Mutating an antibody Fv against a bacterial Fis family transcriptional regulator

Target sequence: MEGKKMKKNKHTGSNFHDFLKEEGMIEEVQAMATKKILIMELLEAMEEMQINKSQMAKEMHTSRSVVNNLLDDKNATLKLITLQKAANILGRKLVIKLT

Starting Fv, with each chain numbered sequentially: VH: QVQLQQSDAELVKPGASVKISCKASGYTLTSQQMHWAKQKPEQGLEWIGYIYPGIGIPKYNEKFKGKATLTADKSSSTAYMQLNSLTSEDSAVYFCKRIDEWHWGQGTTLTVSS VL: DIQMTQSPASLSVSVGETVTITCRASENIGFRLAWYQQKQGKSPQLLVYAASPLADGVPSRFSGSGSGTQYSLKINSLQSEDFGSYYCQHFGSYPRTFGGGTRLEIK

Structure prediction before any mutation:
Amino acid sequence: MEGKKMKKNKHTGSNFHDFLKEEGMIEEVQAMATKKILIMELLEAMEEMQINKSQMAKEMHTSRSVVNNLLDDKNATLKLITLQKAANILGRKLVIKLT
Amino acid sequence: QVQLQQSDAELVKPGASVKISCKASGYTLTSQQMHWAKQKPEQGLEWIGYIYPGIGIPKYNEKFKGKATLTADKSSSTAYMQLNSLTSEDSAVYFCKRIDEWHWGQGTTLTVSS
Amino acid sequence: DIQMTQSPASLSVSVGETVTITCRASENIGFRLAWYQQKQGKSPQLLVYAASPLADGVPSRFSGSGSGTQYSLKINSLQSEDFGSYYCQHFGSYPRTFGGGTRLEIK
Repeated sequence: MEGKKMKKNKHTGSNFHDFLKEEGMIEEVQAMATKKILIMELLEAMEEMQINKSQMAKEMHTSRSVVNNLLDDKNATLKLITLQKAANILGRKLVIKLT
Repeated sequence: QVQLQQSDAELVKPGASVKISCKASGYTLTSQQMHWAKQKPEQGLEWIGYIYPGIGIPKYNEKFKGKATLTADKSSSTAYMQLNSLTSEDSAVYFCKRIDEWHWGQGTTLTVSS
Repeated sequence: DIQMTQSPASLSVSVGETVTITCRASENIGFRLAWYQQKQGKSPQLLVYAASPLADGVPSRFSGSGSGTQYSLKINSLQSEDFGSYYCQHFGSYPRTFGGGTRLEIK
């Protein structure tokens, strides 16, 4: 049985960059999916207490811009401290698990 | 700063369908619940349901399933409620409401008359 | 479904009087209650959210209180612009049921 023929990758740096870019796109998609779930939970909690965005900003001692960014379903980023403040205001417990 | 503008009053015959619109200004629909309520003259309010327009997932009061269909158009910032198989019991003022800005629409009067 | 019992259904009172409107939920709703004012021919307007805090621009003569299943809206020193209808709404579960309303009329 003849051994496998090794194929040289003349674009090793390019293949590595392509891998990182593809992994970054997957990570952003995954993060946005998680954030959309969090946004729905936050909006449900806001609706339960009838707190609007202006009142959220007041209670969190922050700007409406920060609250808008927290609730933005087109931006996968958020700060954990901001999420924790929102959870406290809304009477929700924040539990994060890696499974 | 957010205004909710509802479509004009409707006069329709029993058995018809109607589609009431609620257009939000200065707001994208993708991140906020749009709620709907019914109020008959000199009577209380009834919660119909809501939609998340960005996701397209509605939630209904069981009483209104089959009667009401909630949809939204992200590109026009407009939510819609379709009411089917109209009867005189559907004659009411219908309101839309956004949670995030605490604005109710002005109401849309529906009259179902033979 | 959680039922909301709002009382009284109507009141006839004079300017300067104090009024209390109550809502009882059939189950504990944990402060998940709002109060609305509605003038004839107008949309409802939020007065109180989360059982007690006042919405922006609401005069301090309004106050909300209560917990569990029992909630109240109090109007001290009633003004002529306070006449109209009042509704509670719970947010403890779905559907988000309203109370039957209270019509506040000038005596």

All structures and effects on binding described here came from computation, not from experiment.

1. Heavy I57V was predicted to be neutral. Neither isoleucine nor valine made steady contact with the target from this CDR-H2 position, so losing a methyl group probably mattered little. Heavy Q33 picked up a hydrogen bond to target E44, but the starting Fv remained the best design so far.

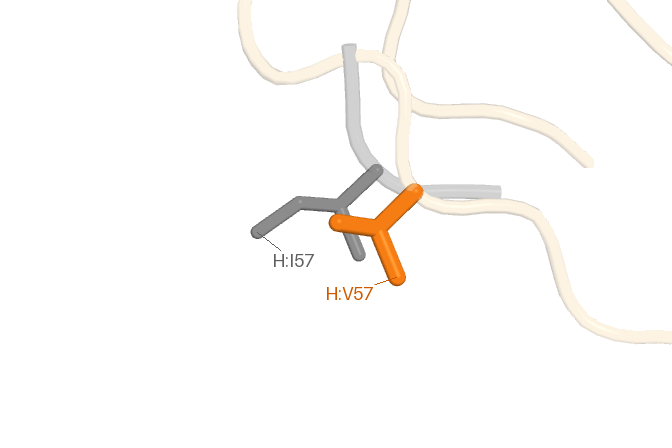
Heavy I57V, with no target residue near enough to draw; close-ups show old side chains in gray, new ones in orange and target residues in blue. These views use one predicted model apiece and draw its polar contacts as dashes; the text follows the consensus of the predictions, so the two can differ.

2. Heavy I99R + light R32G gave a far poorer predicted binder, with no reliable pose. In CDR-H3, I99 had packed against target M46 and E47, while R32 in CDR-L1 had lain against target E48 and formed a salt bridge with it. Putting a charge into a packing site and deleting an ion pair could each have hurt.

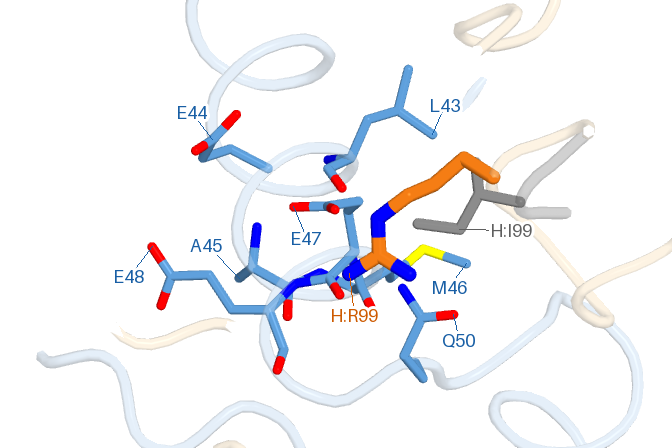
Heavy I99R overlaid on the earlier pose, near target M46, E47 and Q50.

3. Light F91I was predicted to be strongly deleterious, and the complex could not be modelled with confidence. The CDR-L3 phenylalanine had rested against target E47, E48 and Q50, where a helix runs into a loop. Isoleucine is also hydrophobic, but its branched shape may have been a poor substitute for a flat ring.

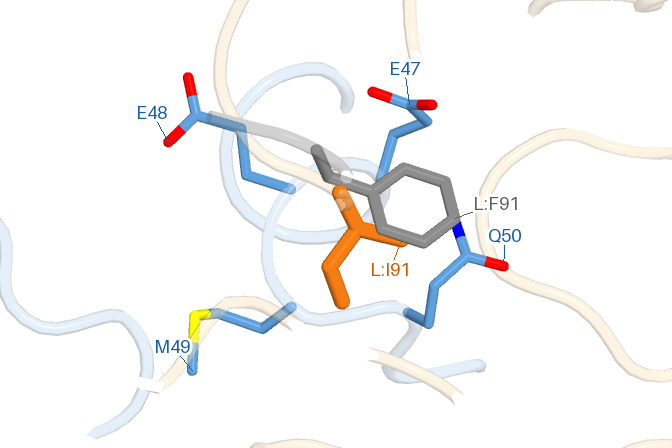
Light F91I overlaid on the earlier pose, beside target E47, E48, M49 and Q50.

4. Light A55H + light R96H made the Fv a much poorer predicted binder, without a dependable pose. A55 in CDR-L2 had no steady target contact, whereas R96 in CDR-L3 had formed salt bridges with target E44 and E47. Histidine, shorter and mostly uncharged, would struggle to replace those, although this pair did not isolate its effect.

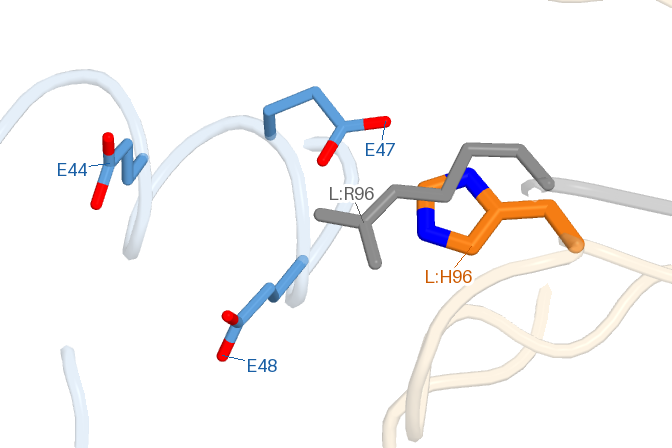
Light R96H with target E44, E47 and E48.

5. Heavy I99L + light F91L was predicted to be highly deleterious, leaving the binding mode uncertain. Both original residues had packed on target E47 and its neighbors. Removing the light-chain ring again was a plausible cause, but the heavy-chain leucine could also have contributed.

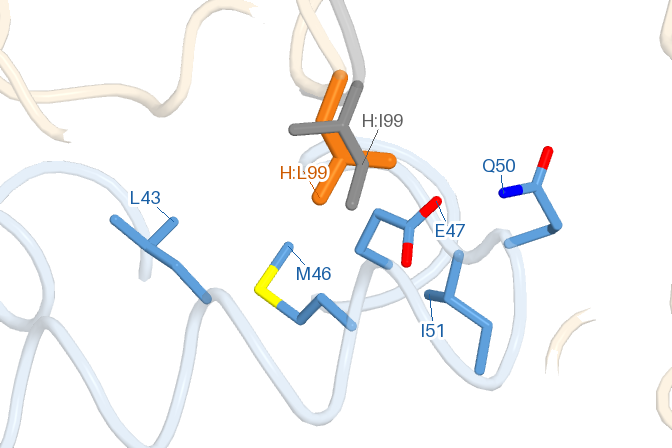
Heavy I99L with target L43, M46, E47, Q50 and I51.

6. Heavy I99V left predicted binding essentially unchanged. The shorter valine still packed on target E47 but no longer on M46, and heavy Q32 gained contact with target L43. The position evidently tolerated a smaller hydrophobic residue, though the mutation was not kept.

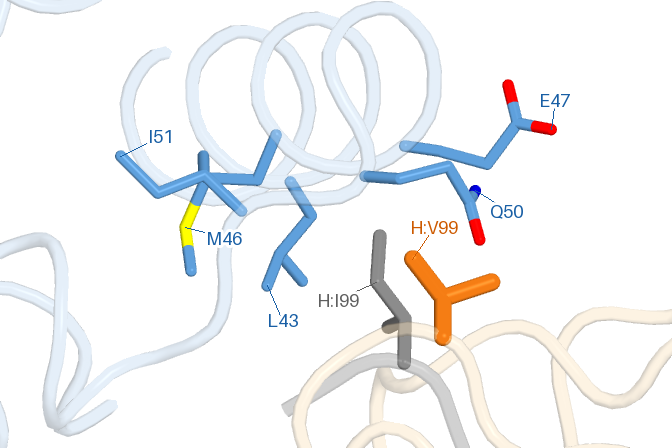
Heavy I99V with target L43, M46, E47, Q50 and I51.

7. Heavy Q33F + heavy I55L produced a better predicted binder and became the best design so far. In CDR-H1, Q33 had packed on target E47; in the shifted pose, F33 covered target M40, L43 and E44. In CDR-H2, position 55 moved from target M40 to K36 and I37. Heavy Y50 gained packing on target M40 and a hydrogen bond to E44, and heavy H35 gained one to target E47. Heavy Y52 and K97 lost hydrogen bonds to the target's M40 backbone and Q50, respectively, and heavy I99 left target M46. Better coverage of the helix's hydrophobic face probably outweighed these losses, but neither mutation could be credited alone.

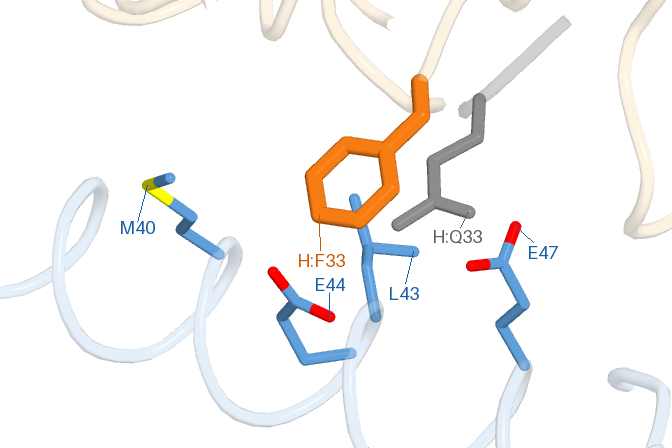
Heavy Q33F with target M40, L43, E44 and E47.

8. Heavy L55K + light F91G was predicted to be deleterious. Lysine gave up the leucine's packing on target K36 and I37 and only grazed M40, while glycine traded the ring's contacts with target E47 and Q50 for a faint touch on E48. The pose moved, and heavy Y50 lost its hold on target M40 and E44. New contacts from heavy K97 and light A34 to target Q50, and from light R32 to target M49, apparently did not compensate.

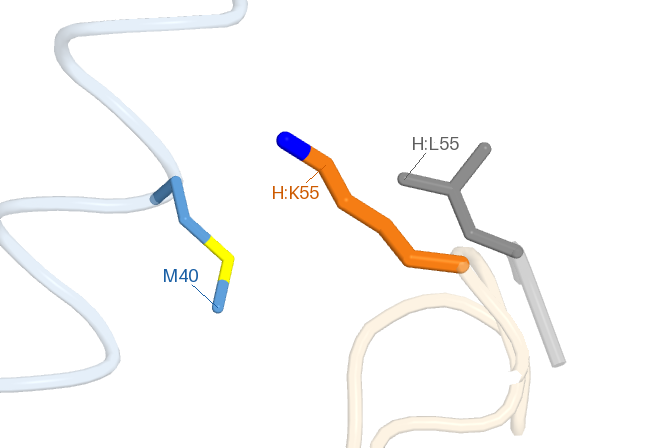
Heavy L55K near target M40, with the old binder superimposed on the new pose.

9. Light F91W yielded a far poorer predicted binder with no trustworthy pose. Tryptophan kept an aromatic ring, but its bulk may not have fitted where phenylalanine met target E47 and Q50. The contacts did not explain why both tryptophan and isoleucine fared worse than the glycine-containing pair.

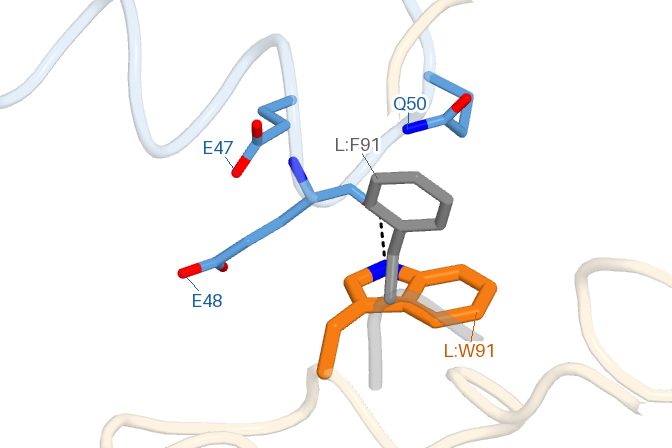
Light F91W with target E47, E48 and Q50.

10. Light R96S was predicted to be severely deleterious, and no convincing complex emerged. Serine has neither the reach nor the charge for arginine's salt bridge to target E47. This single mutation showed that the arginine mattered in this design, whether through that bridge or by supporting the surrounding loops.

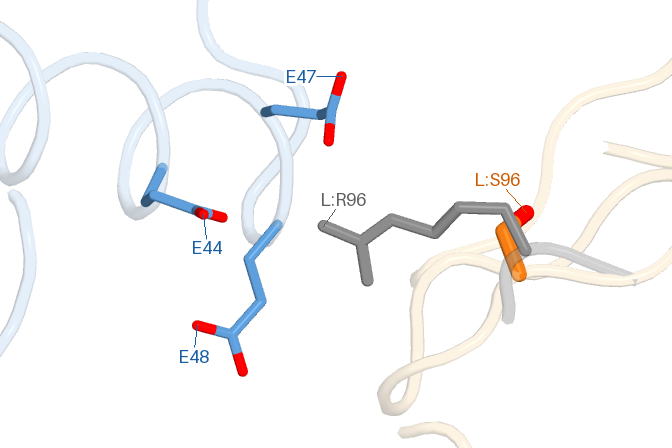
Light R96S overlaid on the earlier pose, near target E44, E47 and E48.

11. Heavy S31D resulted in a poorer predicted binder. The CDR-H1 serine had only brushed target L43 and L71. Aspartate formed a salt bridge with target K53, but heavy Y50 stopped packing on target E44. The new ion pair may not have repaid the cost of bringing a charge near those leucines.

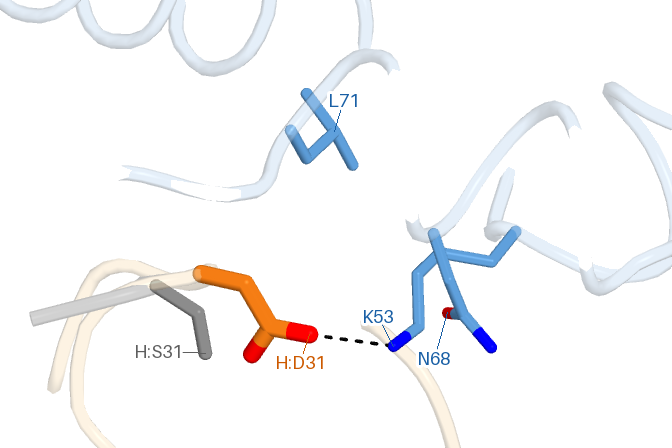
Heavy S31D with target K53, N68 and L71.

12. Light L33I + light R96Y was predicted to be very deleterious, with the pose left unresolved. L33 in CDR-L1 had hydrogen-bonded to target Q50 through its backbone, which isoleucine could in principle also do. Tyrosine could not form the salt bridge to target E47, so, given the serine result, losing R96 was the likelier cause.

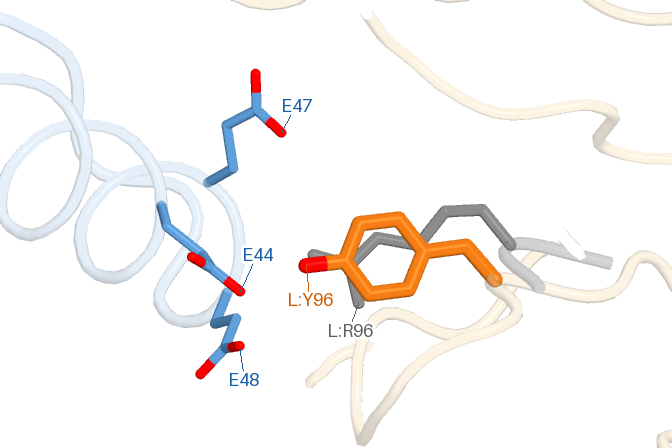
Light R96Y with target E44, E47 and E48.

13. Heavy L55N + light Y49T gave a much poorer predicted binder that could not be placed reliably. Polar asparagine replaced the leucine lying against target K36 and I37, and threonine removed a framework ring that had lightly touched target Q50 and Q55. Either change could have been responsible.

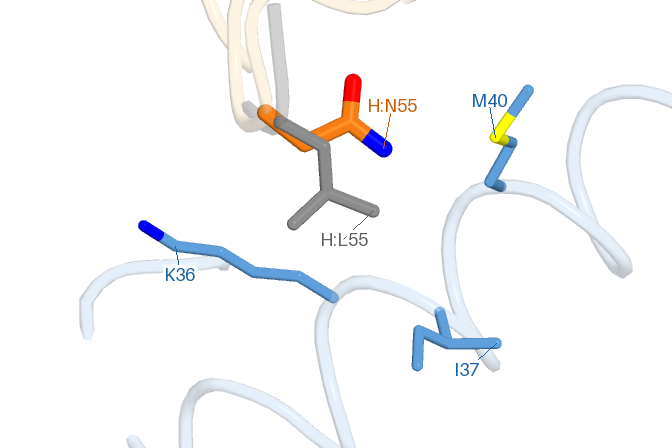
Heavy L55N overlaid on the earlier pose, near target K36, I37 and M40.

14. Heavy I99V, now alongside heavy F33 and L55, was again predicted to be neutral. Both isoleucine and valine packed on target E47, so the extra methyl group seemed to add little. The best design so far kept isoleucine.

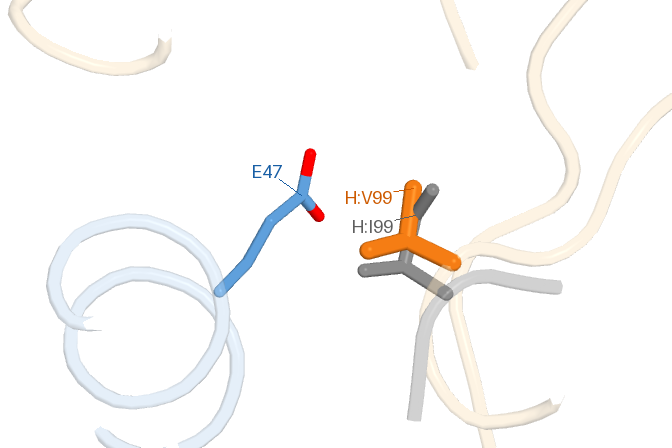
Heavy I99V beside target E47.

15. Heavy I99F was predicted to be strongly beneficial and became the best design so far. Where isoleucine had packed only on target E47, phenylalanine also reached M46 and the loop residues Q50, I51 and N52. The ring probably filled space that isoleucine and valine had left open. Heavy Y52 gained packing on target K36, and heavy D100 packed on target K53 and hydrogen-bonded to its backbone. Light R96 lost its salt bridge to target E47, so that bridge was not essential here.

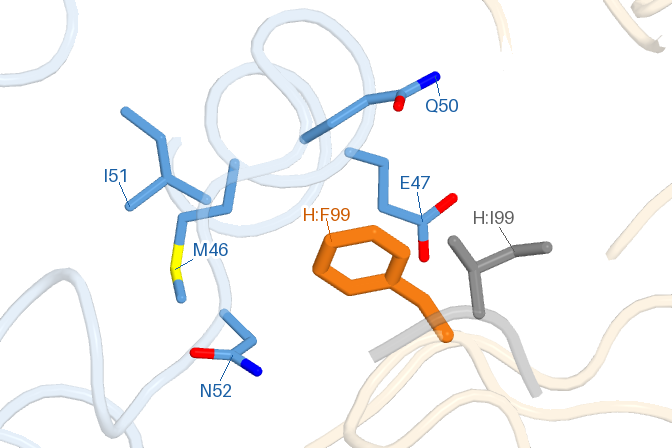
Heavy I99F with target M46, E47, Q50, I51 and N52.

16. Heavy F33W + heavy D100N made a far poorer predicted binder, lacking any credible pose. Tryptophan may have crowded the site where F33 lay on target M40, L43, E44 and E47. In CDR-H3, asparagine might have preserved the contacts with target K53, but not the salt bridge to target R64. The two effects could not be separated.

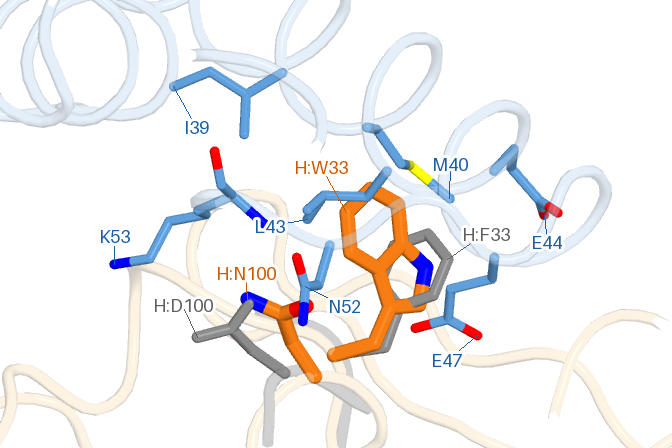
Heavy F33W + heavy D100N overlaid on the earlier pose, near target M40, L43, E44, E47, N52 and K53.

The best design overall carried heavy Q33F + I55L + I99F and was a far better predicted binder than the starting Fv, with a confidently modelled interface.

Final sequence: VH: QVQLQQSDAELVKPGASVKISCKASGYTLTSQFMHWAKQKPEQGLEWIGYIYPGLGIPKYNEKFKGKATLTADKSSSTAYMQLNSLTSEDSAVYFCKRFDEWHWGQGTTLTVSS VL: DIQMTQSPASLSVSVGETVTITCRASENIGFRLAWYQQKQGKSPQLLVYAASPLADGVPSRFSGSGSGTQYSLKINSLQSEDFGSYYCQHFGSYPRTFGGGTRLEIK

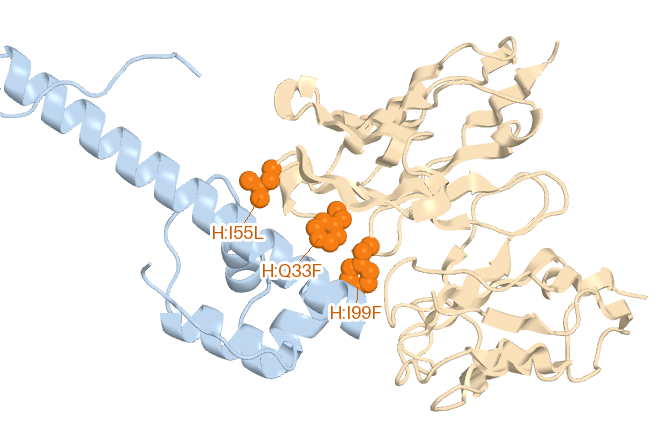
The final complex, with the target in pale blue, the binder in pale orange and the side chains that differ from the start as orange spheres.

For this target, the predictions favored hydrophobic and aromatic coverage of the helix from K36 to E47 and the loop after it. Heavy F33, Y52 and L55 covered the stretch around target M40. Phenylalanine at heavy 99 spanned the helix end and the loop, the clearest gain from a single mutation, and light F91 met target Q50.

Around that core, the models favored polar partners for the target's charges: heavy Y50 and light Y94 for target E44, heavy H35 for target E47, light R32 for target E48, and heavy D100 for target K53 and R64. Light R96 also looked worth keeping, since every mutant lacking it fared far worse, although none was tried after its salt bridge disappeared.

The predictions argued against replacing light F91 with anything tried, larger or smaller, and against aspartate at heavy 31 despite its new salt bridge. Polar residues at heavy 55, arginine at heavy 99, tryptophan at heavy 33 and loss of the charge at heavy 100 or light 32 also looked unfavorable, but each was seen only alongside another mutation.